The target is the flagellar hook-length control protein FliK from Burkholderia, possibly a single domain of it.

Target sequence: MNFCRIAFRGSTVALAALFIHAAPLHAQSTPGIPDPAAVGLTPGTGQNGAPTVSACFYNYRTGVVAGFPAQITSWWIVTNQRNNPQCTPPGGLPSPNWQEMTYFHDMPVGSTISACWSFSWPSDWQPIGYSADPSKCGYWPSGQIPGAQPNVVFLKRVR

Starting minibinder: SNEEYMKLVEEVKEKLIKIMKKNGVSDEEIEFFMGPGPGGFYLPEILSKLSPEDRKEFLSYLKMVR

Backbone model:
């Protein structure tokens, strides 16, 4: 979080009325997701200063899957996937039930990102390494042996 | 090595795509499932479209990389 959305008070002029309430809930838009709150997504800021959205897994199934064109959904990459107790129904067991997605479509050439494993990425990105880190990425499908297969990919934008 | 793993992933990907197409999964669903976003959570929907025999084969390939 930053204390600087206050705008033009970047100099030190008359800060008395500068109790800057955060009029916007976040400083960045969420490209391709025009109203994340309406579909249960919490916006944020992540790697390289890029926009993120996060939510319980079930919100993604109703908000992201429902009708987004495939091209727009490939603008976002899962960068965190873990157990969040607030996403566990009463009586439920811990599981990787919470996800963060990061908008990586507009990151400049040369940027790197650490993300959760998937079969494909846009051709502008190349994997430069893998690791196993269940605290960053839960295994998918659930129940895979930790450390036997990578669950994190490191990507570099090459075009 | 990363190169050996990436080669395995590509081989598995081809097998999984073939099975999904055989069972009527659309190209858009396949792209969403395979891509970097949250499409992996679509797995139960995909499995429900597969014949029991193809489901078993699909899962055996998937376990090779996940």
């Amino acid at each position: 979080m930053n204390f600087c959305r206050i705008a033009f008070r970047g100099s030190t002029v008359a800060l008395a009325a500068l109790f800057i309430h955060a009029a916007p809930l976040h400083a960045q838009s969420t490209p391709g997701i025009p109203d994340p709150a309406a579909v249960g997504l919490t916006p944020g800021t992540g790697q390289n200063g890029a926009p993120t959205v996060s939510a319980c897994f079930y919100n993604y199934r109703t908000g992201v899957v429902a009708g987004f064109p495939a091209q727009i959904t490939s603008w976002w990459i899962v960068t965190n996937q873990r157990n969040n107790p607030q996403c566990t129904p009463p009586g439920g067991l811990p599981s990787p039930n919470w996800q963060e997605m990061t908008y990586f479509h507009d990151m400049p050439v040369g940027s790197t990102i650490s993300a959760c494993w998937s079969f494909s990425w846009p051709s502008d990105w190349q994997p430069i390494g893998y690791s196993a880190d269940p605290s960053k990425c839960g295994y998918w499908p659930s129940g895979q042996i930790p450390g036997a297969q990578p669950n994190v990919v490191f990507l570099k934008r090459v075009r | 090595s990363n190169e050996e793993y990436m080669k395995l992933v590509e081989e598995v990907k081809e097998k999984l795509i073939k099975i999904m197409k055989k069972n009527g999964v659309s190209d858009e669903e396949i792209e969403f499932f395979m891509g970097p976003g949250p499409g992996g959570f679509y797995l139960p929907e995909i499995l429900s479209k597969l014949s029991p025999e193809d489901r078993k084969e699909f899962l055996s390939y998937l376990k090779m990389v996940r």

All structures and binding changes here are computational predictions, not laboratory measurements.

The first candidate applies Y5D, E31D, F32H and L62F to the starting binder and yields a far looser predicted binder. No reliable pose emerges. Binder Y5 had packed against target W117 and P150 and hydrogen-bonded to W117, which a short, charged aspartate is unlikely to reproduce. Binder F32 and L62 also made hydrophobic contacts, while E31 made no steady contact, so the blame cannot be assigned. The starting design remains the current lead.

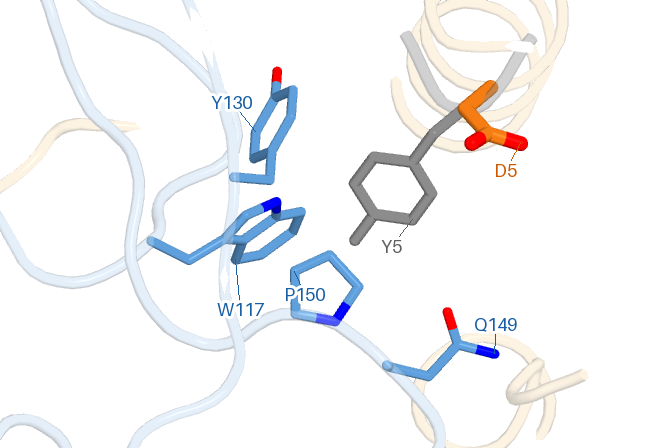
Y5D laid onto the earlier pose near target W117, Y130 and P150, with the old side chain gray, the new one orange and target residues blue. Here and below, any dashes link polar atoms that lie close in one sampled model; only those that persist from model to model count as bonds in the text.

Should F41Y be adopted, the target is predicted to be held about equally tightly. In a binder loop, F41 packs against target F57 and Q99. Tyrosine keeps both, reaches target Y60, Q81 and W140, and hydrogen-bonds to Q81. Binder R66 meanwhile trades its packing on target W140 for a hydrogen bond to the W117 backbone. The added contacts bring no clear gain, and the mutation is not kept.

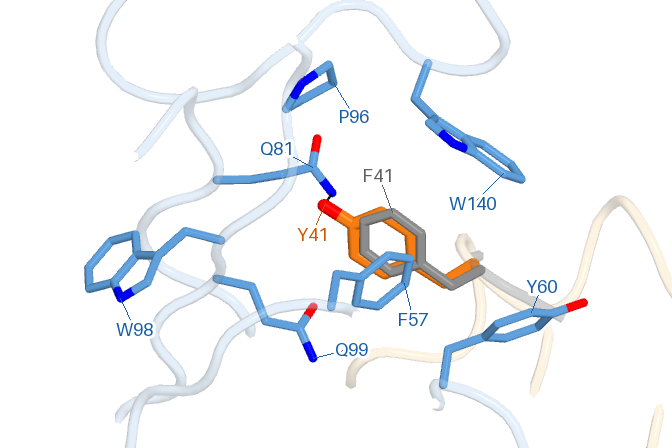
F41Y among target F57, Y60, Q81, Q99 and W140.

Swapping in F33V leaves a weaker predicted binder. F33, in the binder's second helix, rests against target W140, whereas valine finds no steady partner. Binder F32 also loses target T73, and binder R66 loses W140. A small, branched side chain probably cannot span the gap that the ring fills, so F33 stays.

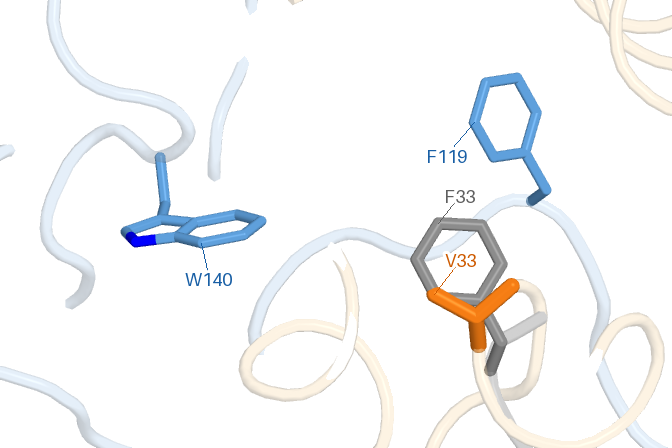
F33V beside target F119 and W140.

The combination L16M, Y42I, V65L and R66P seems, in the prediction, to diminish affinity sharply. The complex has no dependable pose. In the current lead, binder L16, V65 and R66 between them cover target F119, W117 and W140, while binder Y42 only grazes the target. Disturbing that aromatic patch from several sides may be the cost, though no mutation is isolated. The set is dropped.

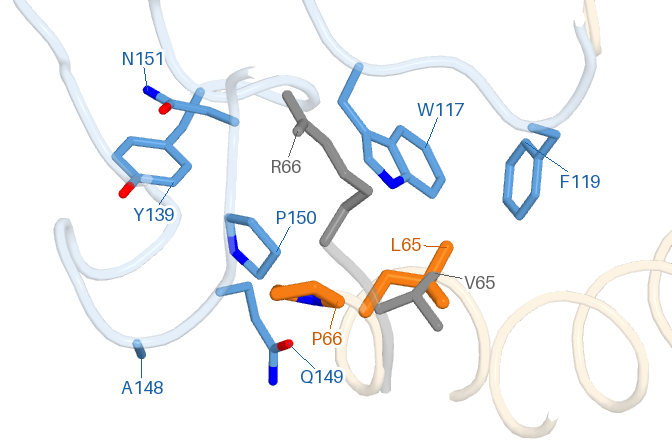
R66P and V65L laid onto the earlier pose near target W117, F119 and P150.

Note: G40Q is expected to strengthen the complex. The binder's loop glycine hardly reaches target W140, but glutamine packs against it and hydrogen-bonds to the backbone of target W117. Binder M6, F41 and Y42 also gain contacts, while binder M64 loses a backbone hydrogen bond to target Q149. A long side chain with a polar tip appears to use space that glycine leaves empty. This candidate becomes the current lead.

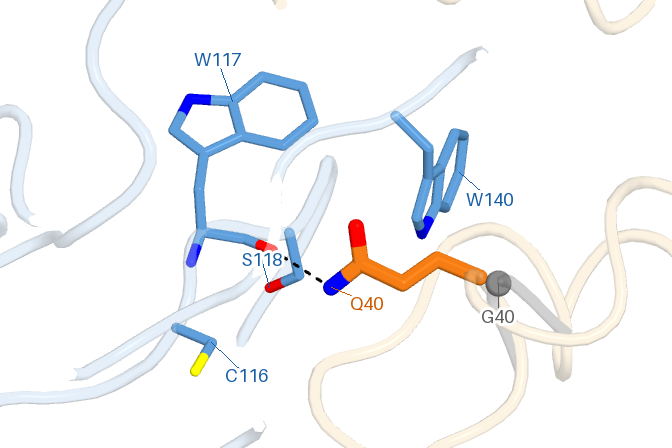
G40Q beside target C116, W117, S118 and W140.

N2D, M6Q and V9A, applied together to the binder's first helix, yield a tighter predicted binder. D2 packs against target Y130 as asparagine did. Q6 gives up methionine's contacts with target W121 and P127 to pack against Y130 and hydrogen-bond to it. A9 keeps target W117 but loses F119, and binder R66 gains a hydrogen bond to the W117 backbone. The new bond to Y130 may help, but the credit is shared. All three mutations enter the current lead.

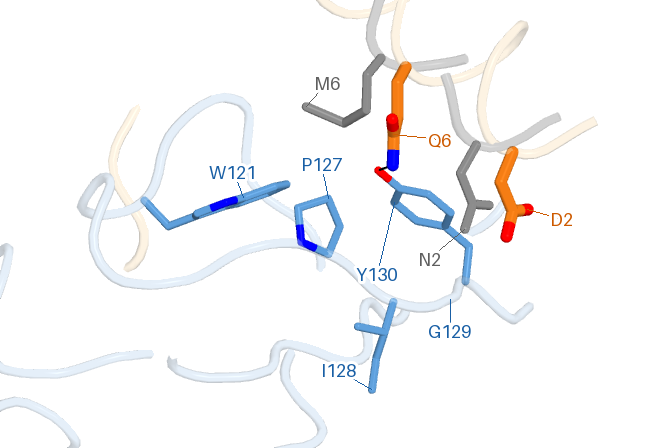
M6Q and N2D near target W121, P127 and Y130.

Should D2F, Y5N, F41W and R66H be adopted, the modelled hold on the target becomes much weaker. The pose shifts. Binder F2 still meets target Y130, but N5 loses the tyrosine's packing on target W117, Y130 and P150. Binder H66 only brushes W117, without arginine's hydrogen bond. Binder W41 keeps target F57 and Q99 and adds Y60, but loses V78 and Q81. Uncovering W117 from two sides is a plausible cause, and the current lead stands.

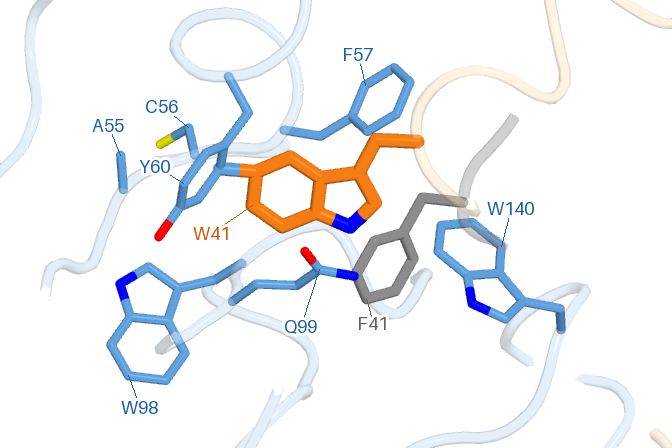
F41W near target F57, Y60, Q99 and W140.

Swapping in V12W, G37S and R66I leaves a far weaker predicted binder. It cannot be placed on the target with confidence. Tryptophan may crowd the spot where binder V12 meets target F119, and serine may restrict the loop where binder G37 skims target W76 and V78. Isoleucine cannot make the side-chain hydrogen bond available to binder R66. These remain guesses, and none of the mutations is kept.

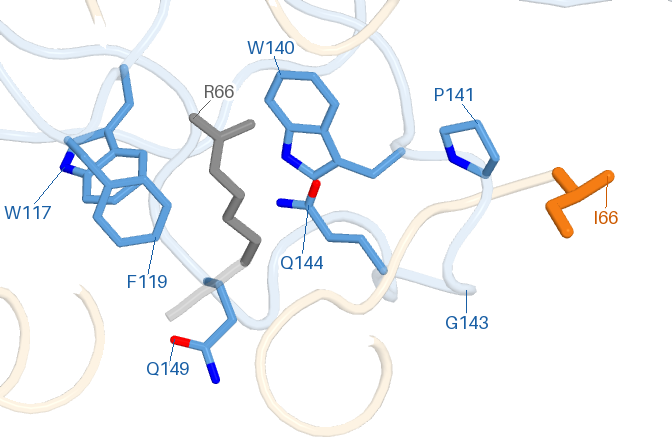
R66I laid onto the earlier pose near target W117, F119 and W140.

The set F32L, L43I and L62A seems to reduce predicted affinity greatly. Binder L32 keeps the contact with target T73. However, I43 in the binder's third helix loses target P141, and A62 in the fourth loses target F119. Binder F41 and Y42 shed contacts too. Leucine's reach probably matters at 43, 62 or both, since the replacements are still nonpolar. The current lead is unchanged.

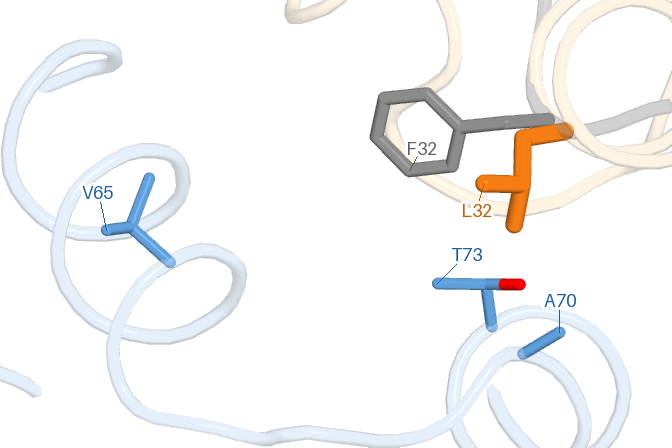
F32L beside target V65, A70 and T73.

Note: A9V, P36I, Y42L and M64H together are expected to weaken the complex considerably. Binder P36 packs against target I77 and W121 and shares a backbone hydrogen bond with V78. Isoleucine touches more of the neighboring residues but loses I77 and that bond. Binder L42 gives up the tyrosine's packing and its bond to the target R61 backbone, and binder M34 loses its backbone bond to target F119. Binder V9 makes only glancing contact, and H64 nothing steady. New packing apparently does not repay these losses, so the set is discarded.

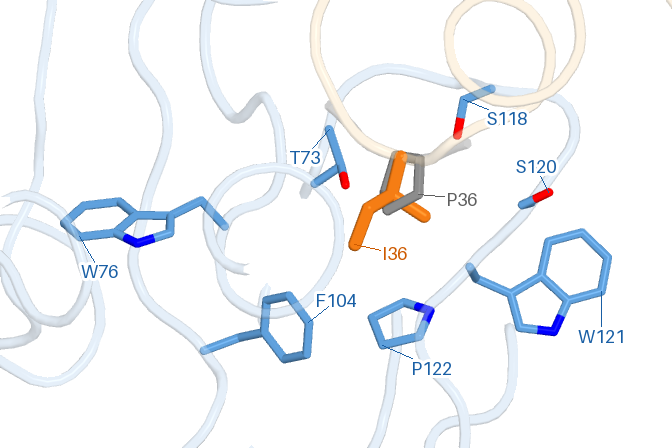
P36I among target W76, F104, S120, W121 and P122.

Q6F, K13W and L59I, applied to the current lead, yield a much looser predicted binder and are not kept. No trustworthy pose is found. Binder Q6 had hydrogen-bonded to target Y130, and binder K13 had lain against target F119 while bonding to S120. Bulky rings may suit these partly polar sites poorly. Binder L59 had no steady target contact, so any effect there may be indirect.

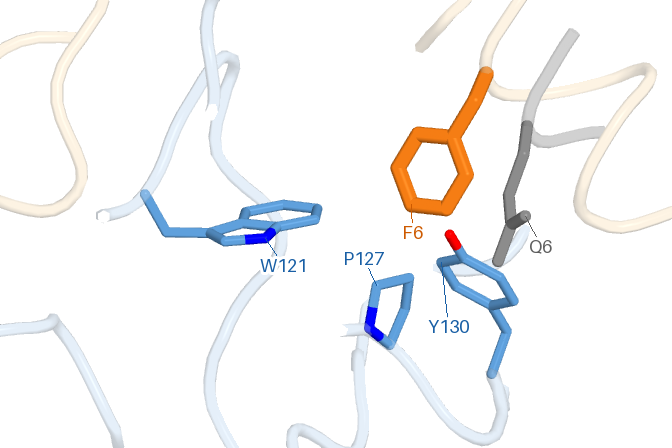
Q6F near target W121, P127 and Y130.

Should R66F be adopted, the target is predicted to be held more weakly. At the binder's C-terminus, phenylalanine still packs against target W117 but loses arginine's hydrogen bond to its backbone. Binder F41 and Y42 also lose packing on target V78 and R61, respectively, while binder Y5 gains target Q149. This single mutation suggests that the position benefits from a hydrogen-bonding tip as well as bulk. R66 stays.

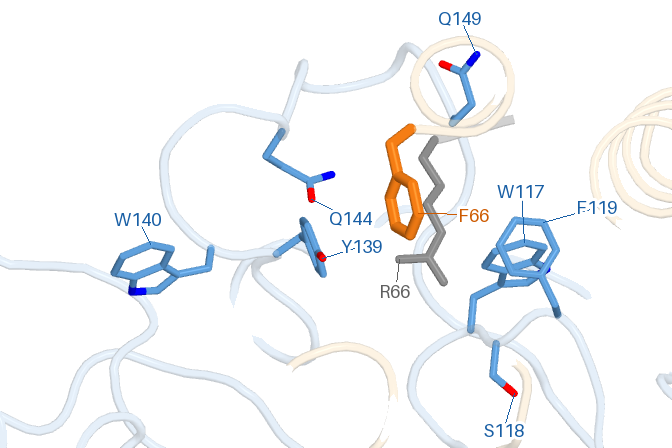
R66F near target W117, F119 and W140.

Swapping in D2G, P36D and F41R leaves a binder predicted to be far weaker. Its placement is uncertain. Glycine removes the side chain that met target Y130, while the other mutations put charges where binder P36 met target I77 and W121 and binder F41 met target F57 and V78. Burying charge against these nonpolar groups is likely unfavorable. The current lead holds.

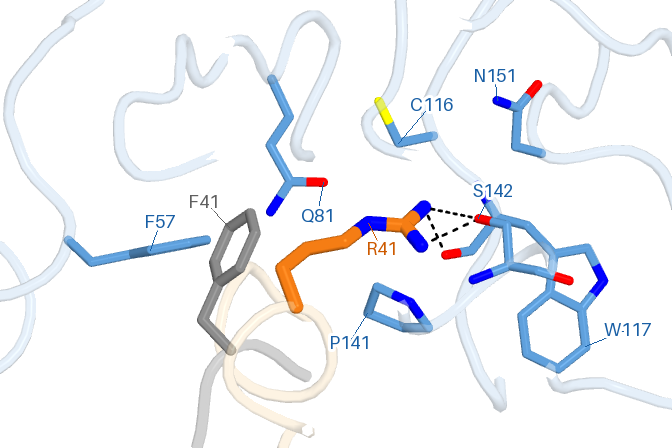
F41R with target F57, Q81, W117 and P141.

The combination Q6W, F41P and R55K seems to cut modelled affinity steeply and is set aside. Binder W6 packs against target W121 and P127 but abandons Y130 and its hydrogen bond. Binder P41 keeps target F57 and Q99 but loses V78 and Q81. Binder position 55 has no steady contact either way. Binder Y5 also loses Y130, and binder R66 its bond to target W117, so the damage seems spread across the interface.

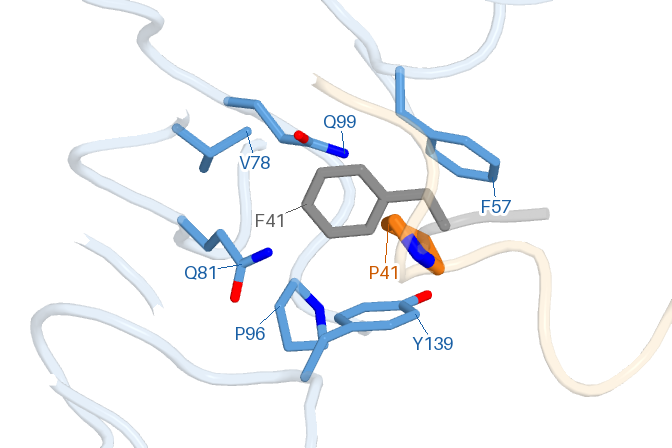
F41P near target F57, V78, Q81 and Q99.

Note: Q6W, P36F and Q40R together are expected to weaken the complex greatly. Binder W6 again loses target Y130. Binder F36 spreads over a broad patch but forfeits the backbone bond to target V78, and binder M34 loses its own to target S120. Binder R40 packs against target C116 and W140 and bonds to the W117 backbone, where glutamine now makes only light contact. The lost hydrogen bonds may outweigh that gain. Nothing is carried forward.

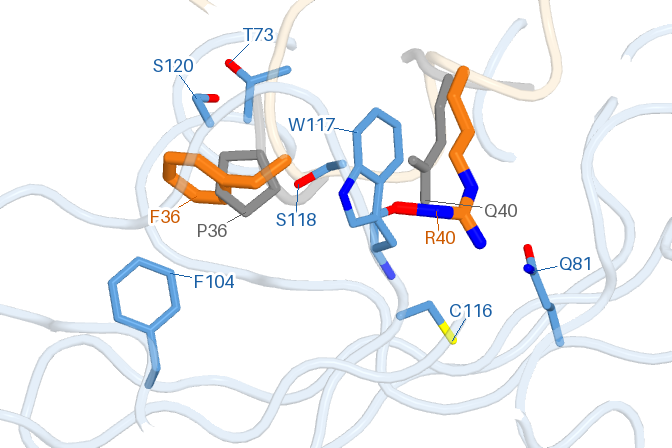
P36F and Q40R near target F104, C116, W117 and S120.

G35F, P36G and K63M, applied together, yield a far looser predicted binder. No convincing pose results. Binder G35 lies close to target S118 and S120, where a ring may not fit, and glycine at binder position 36 removes proline's packing and rigidity. Binder K63 had only brushed target Q149. A distorted loop is a plausible but unproven explanation, and the current lead is retained.

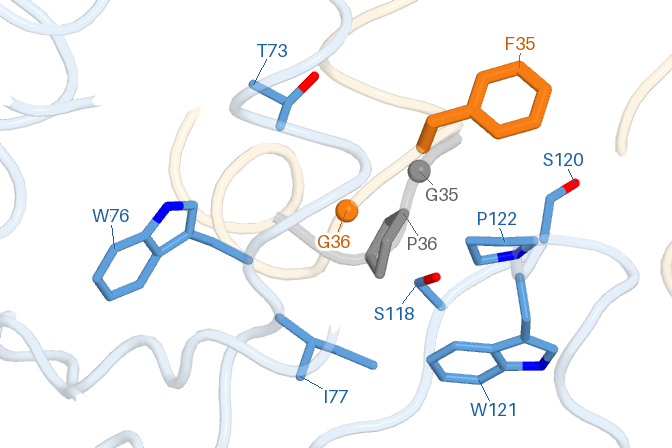
P36G and G35F near target I77, S118, S120 and W121.

Should E29D, Q40R, F41Y and P44E be adopted, the target is expected to be held more tightly. Binder R40 hydrogen-bonds to the backbone of target C116 and W117 and packs against S118 and W140, all of which glutamine only skimmed. Binder Y41 trades target Q99 for W140. Binder R66 moves its hydrogen bond from the target W117 backbone to that of P150, and binder L62 gains W140. Binder positions 29 and 44 make no steady contact before or after.

Arginine's reach and its several hydrogen-bond donors may explain the gain. Yet Q40R is never tested alone and also appears in a much weaker candidate, while F41Y alone was neutral in the starting design. All four mutations pass into the current lead.

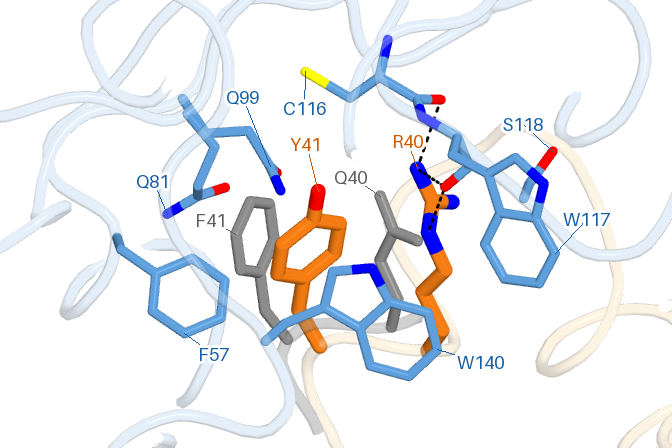
F41Y and Q40R among target F57, Q81, C116, W117 and W140.

Swapping in V12H, E28V, F32W and L62Y leaves a weaker predicted binder. Binder H12 loses target F119, and binder V28 loses target A70. Binder W32 adds target V65 to T73, but binder Y62 keeps only F119, losing W140 and P141. Binder K13 loses F119 and its bond to S120, and binder R40 loses W140. Some contacts are gained by binder M34 and P38, but thinner coverage of target F119 and W140 probably counts for more. The set is not kept.

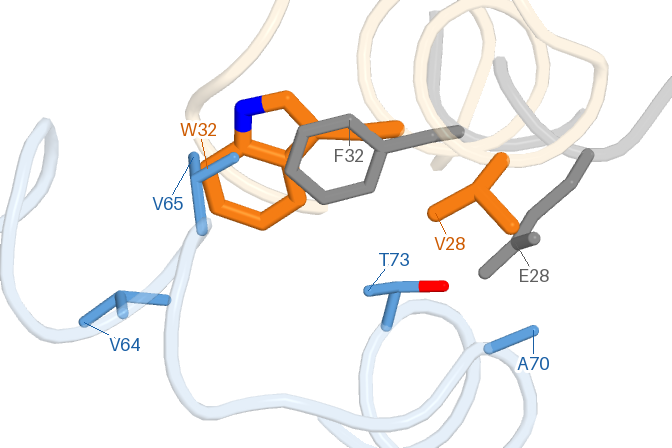
F32W and E28V beside target V64, V65, A70 and T73.

The best design overall carries N2D, M6Q, V9A, E29D, G40R, F41Y and P44E relative to the start. It is predicted to bind far better than the starting design, with a confidently modelled interface.

Final sequence: SDEEYQKLAEEVKEKLIKIMKKNGVSDEDIEFFMGPGPGRYYLEEILSKLSPEDRKEFLSYLKMVR

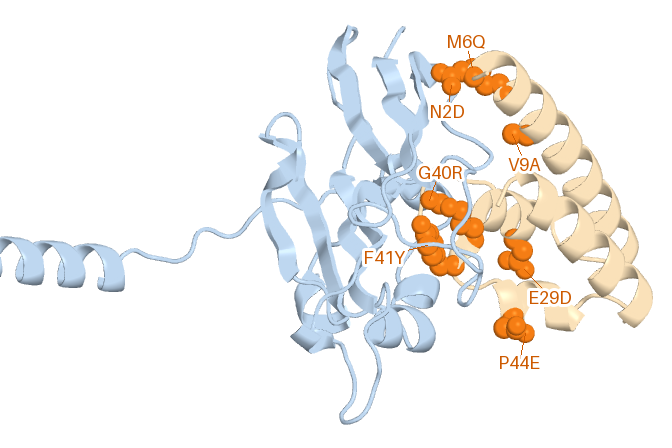
The whole final complex, with the target pale blue, the binder pale orange and side chains that differ from the start as orange spheres.

The predictions favor a binder that covers the target's aromatic W117, F119 and W140. Binder Y5 and a small A9 sit on W117, aliphatic V12, L16, M34, L62 and V65 surround F119, and the F33 ring reaches W140. Binder L43 covers target P141, while binder D2 and Q6 meet target Y130.

They also favor long hydrogen-bond donors around that patch: binder R40 to the target C116 and W117 backbone, R66 to the P150 backbone, and K13 to S120. Binder M34 and P36 supply backbone bonds to target F119, S120 and V78. Phenylalanine or tyrosine suits binder position 41 against target F57, and binder Y42 bonds to the target Y60 and R61 backbone.

The clearest changes to avoid are shrinking binder F33 and giving R66 a nonpolar replacement. Replacing binder P36, Y5 or L62, or putting a large ring at binder position 6, also accompanies weaker predicted binding, though only alongside other mutations. Extra packing is not favored when it costs these hydrogen bonds.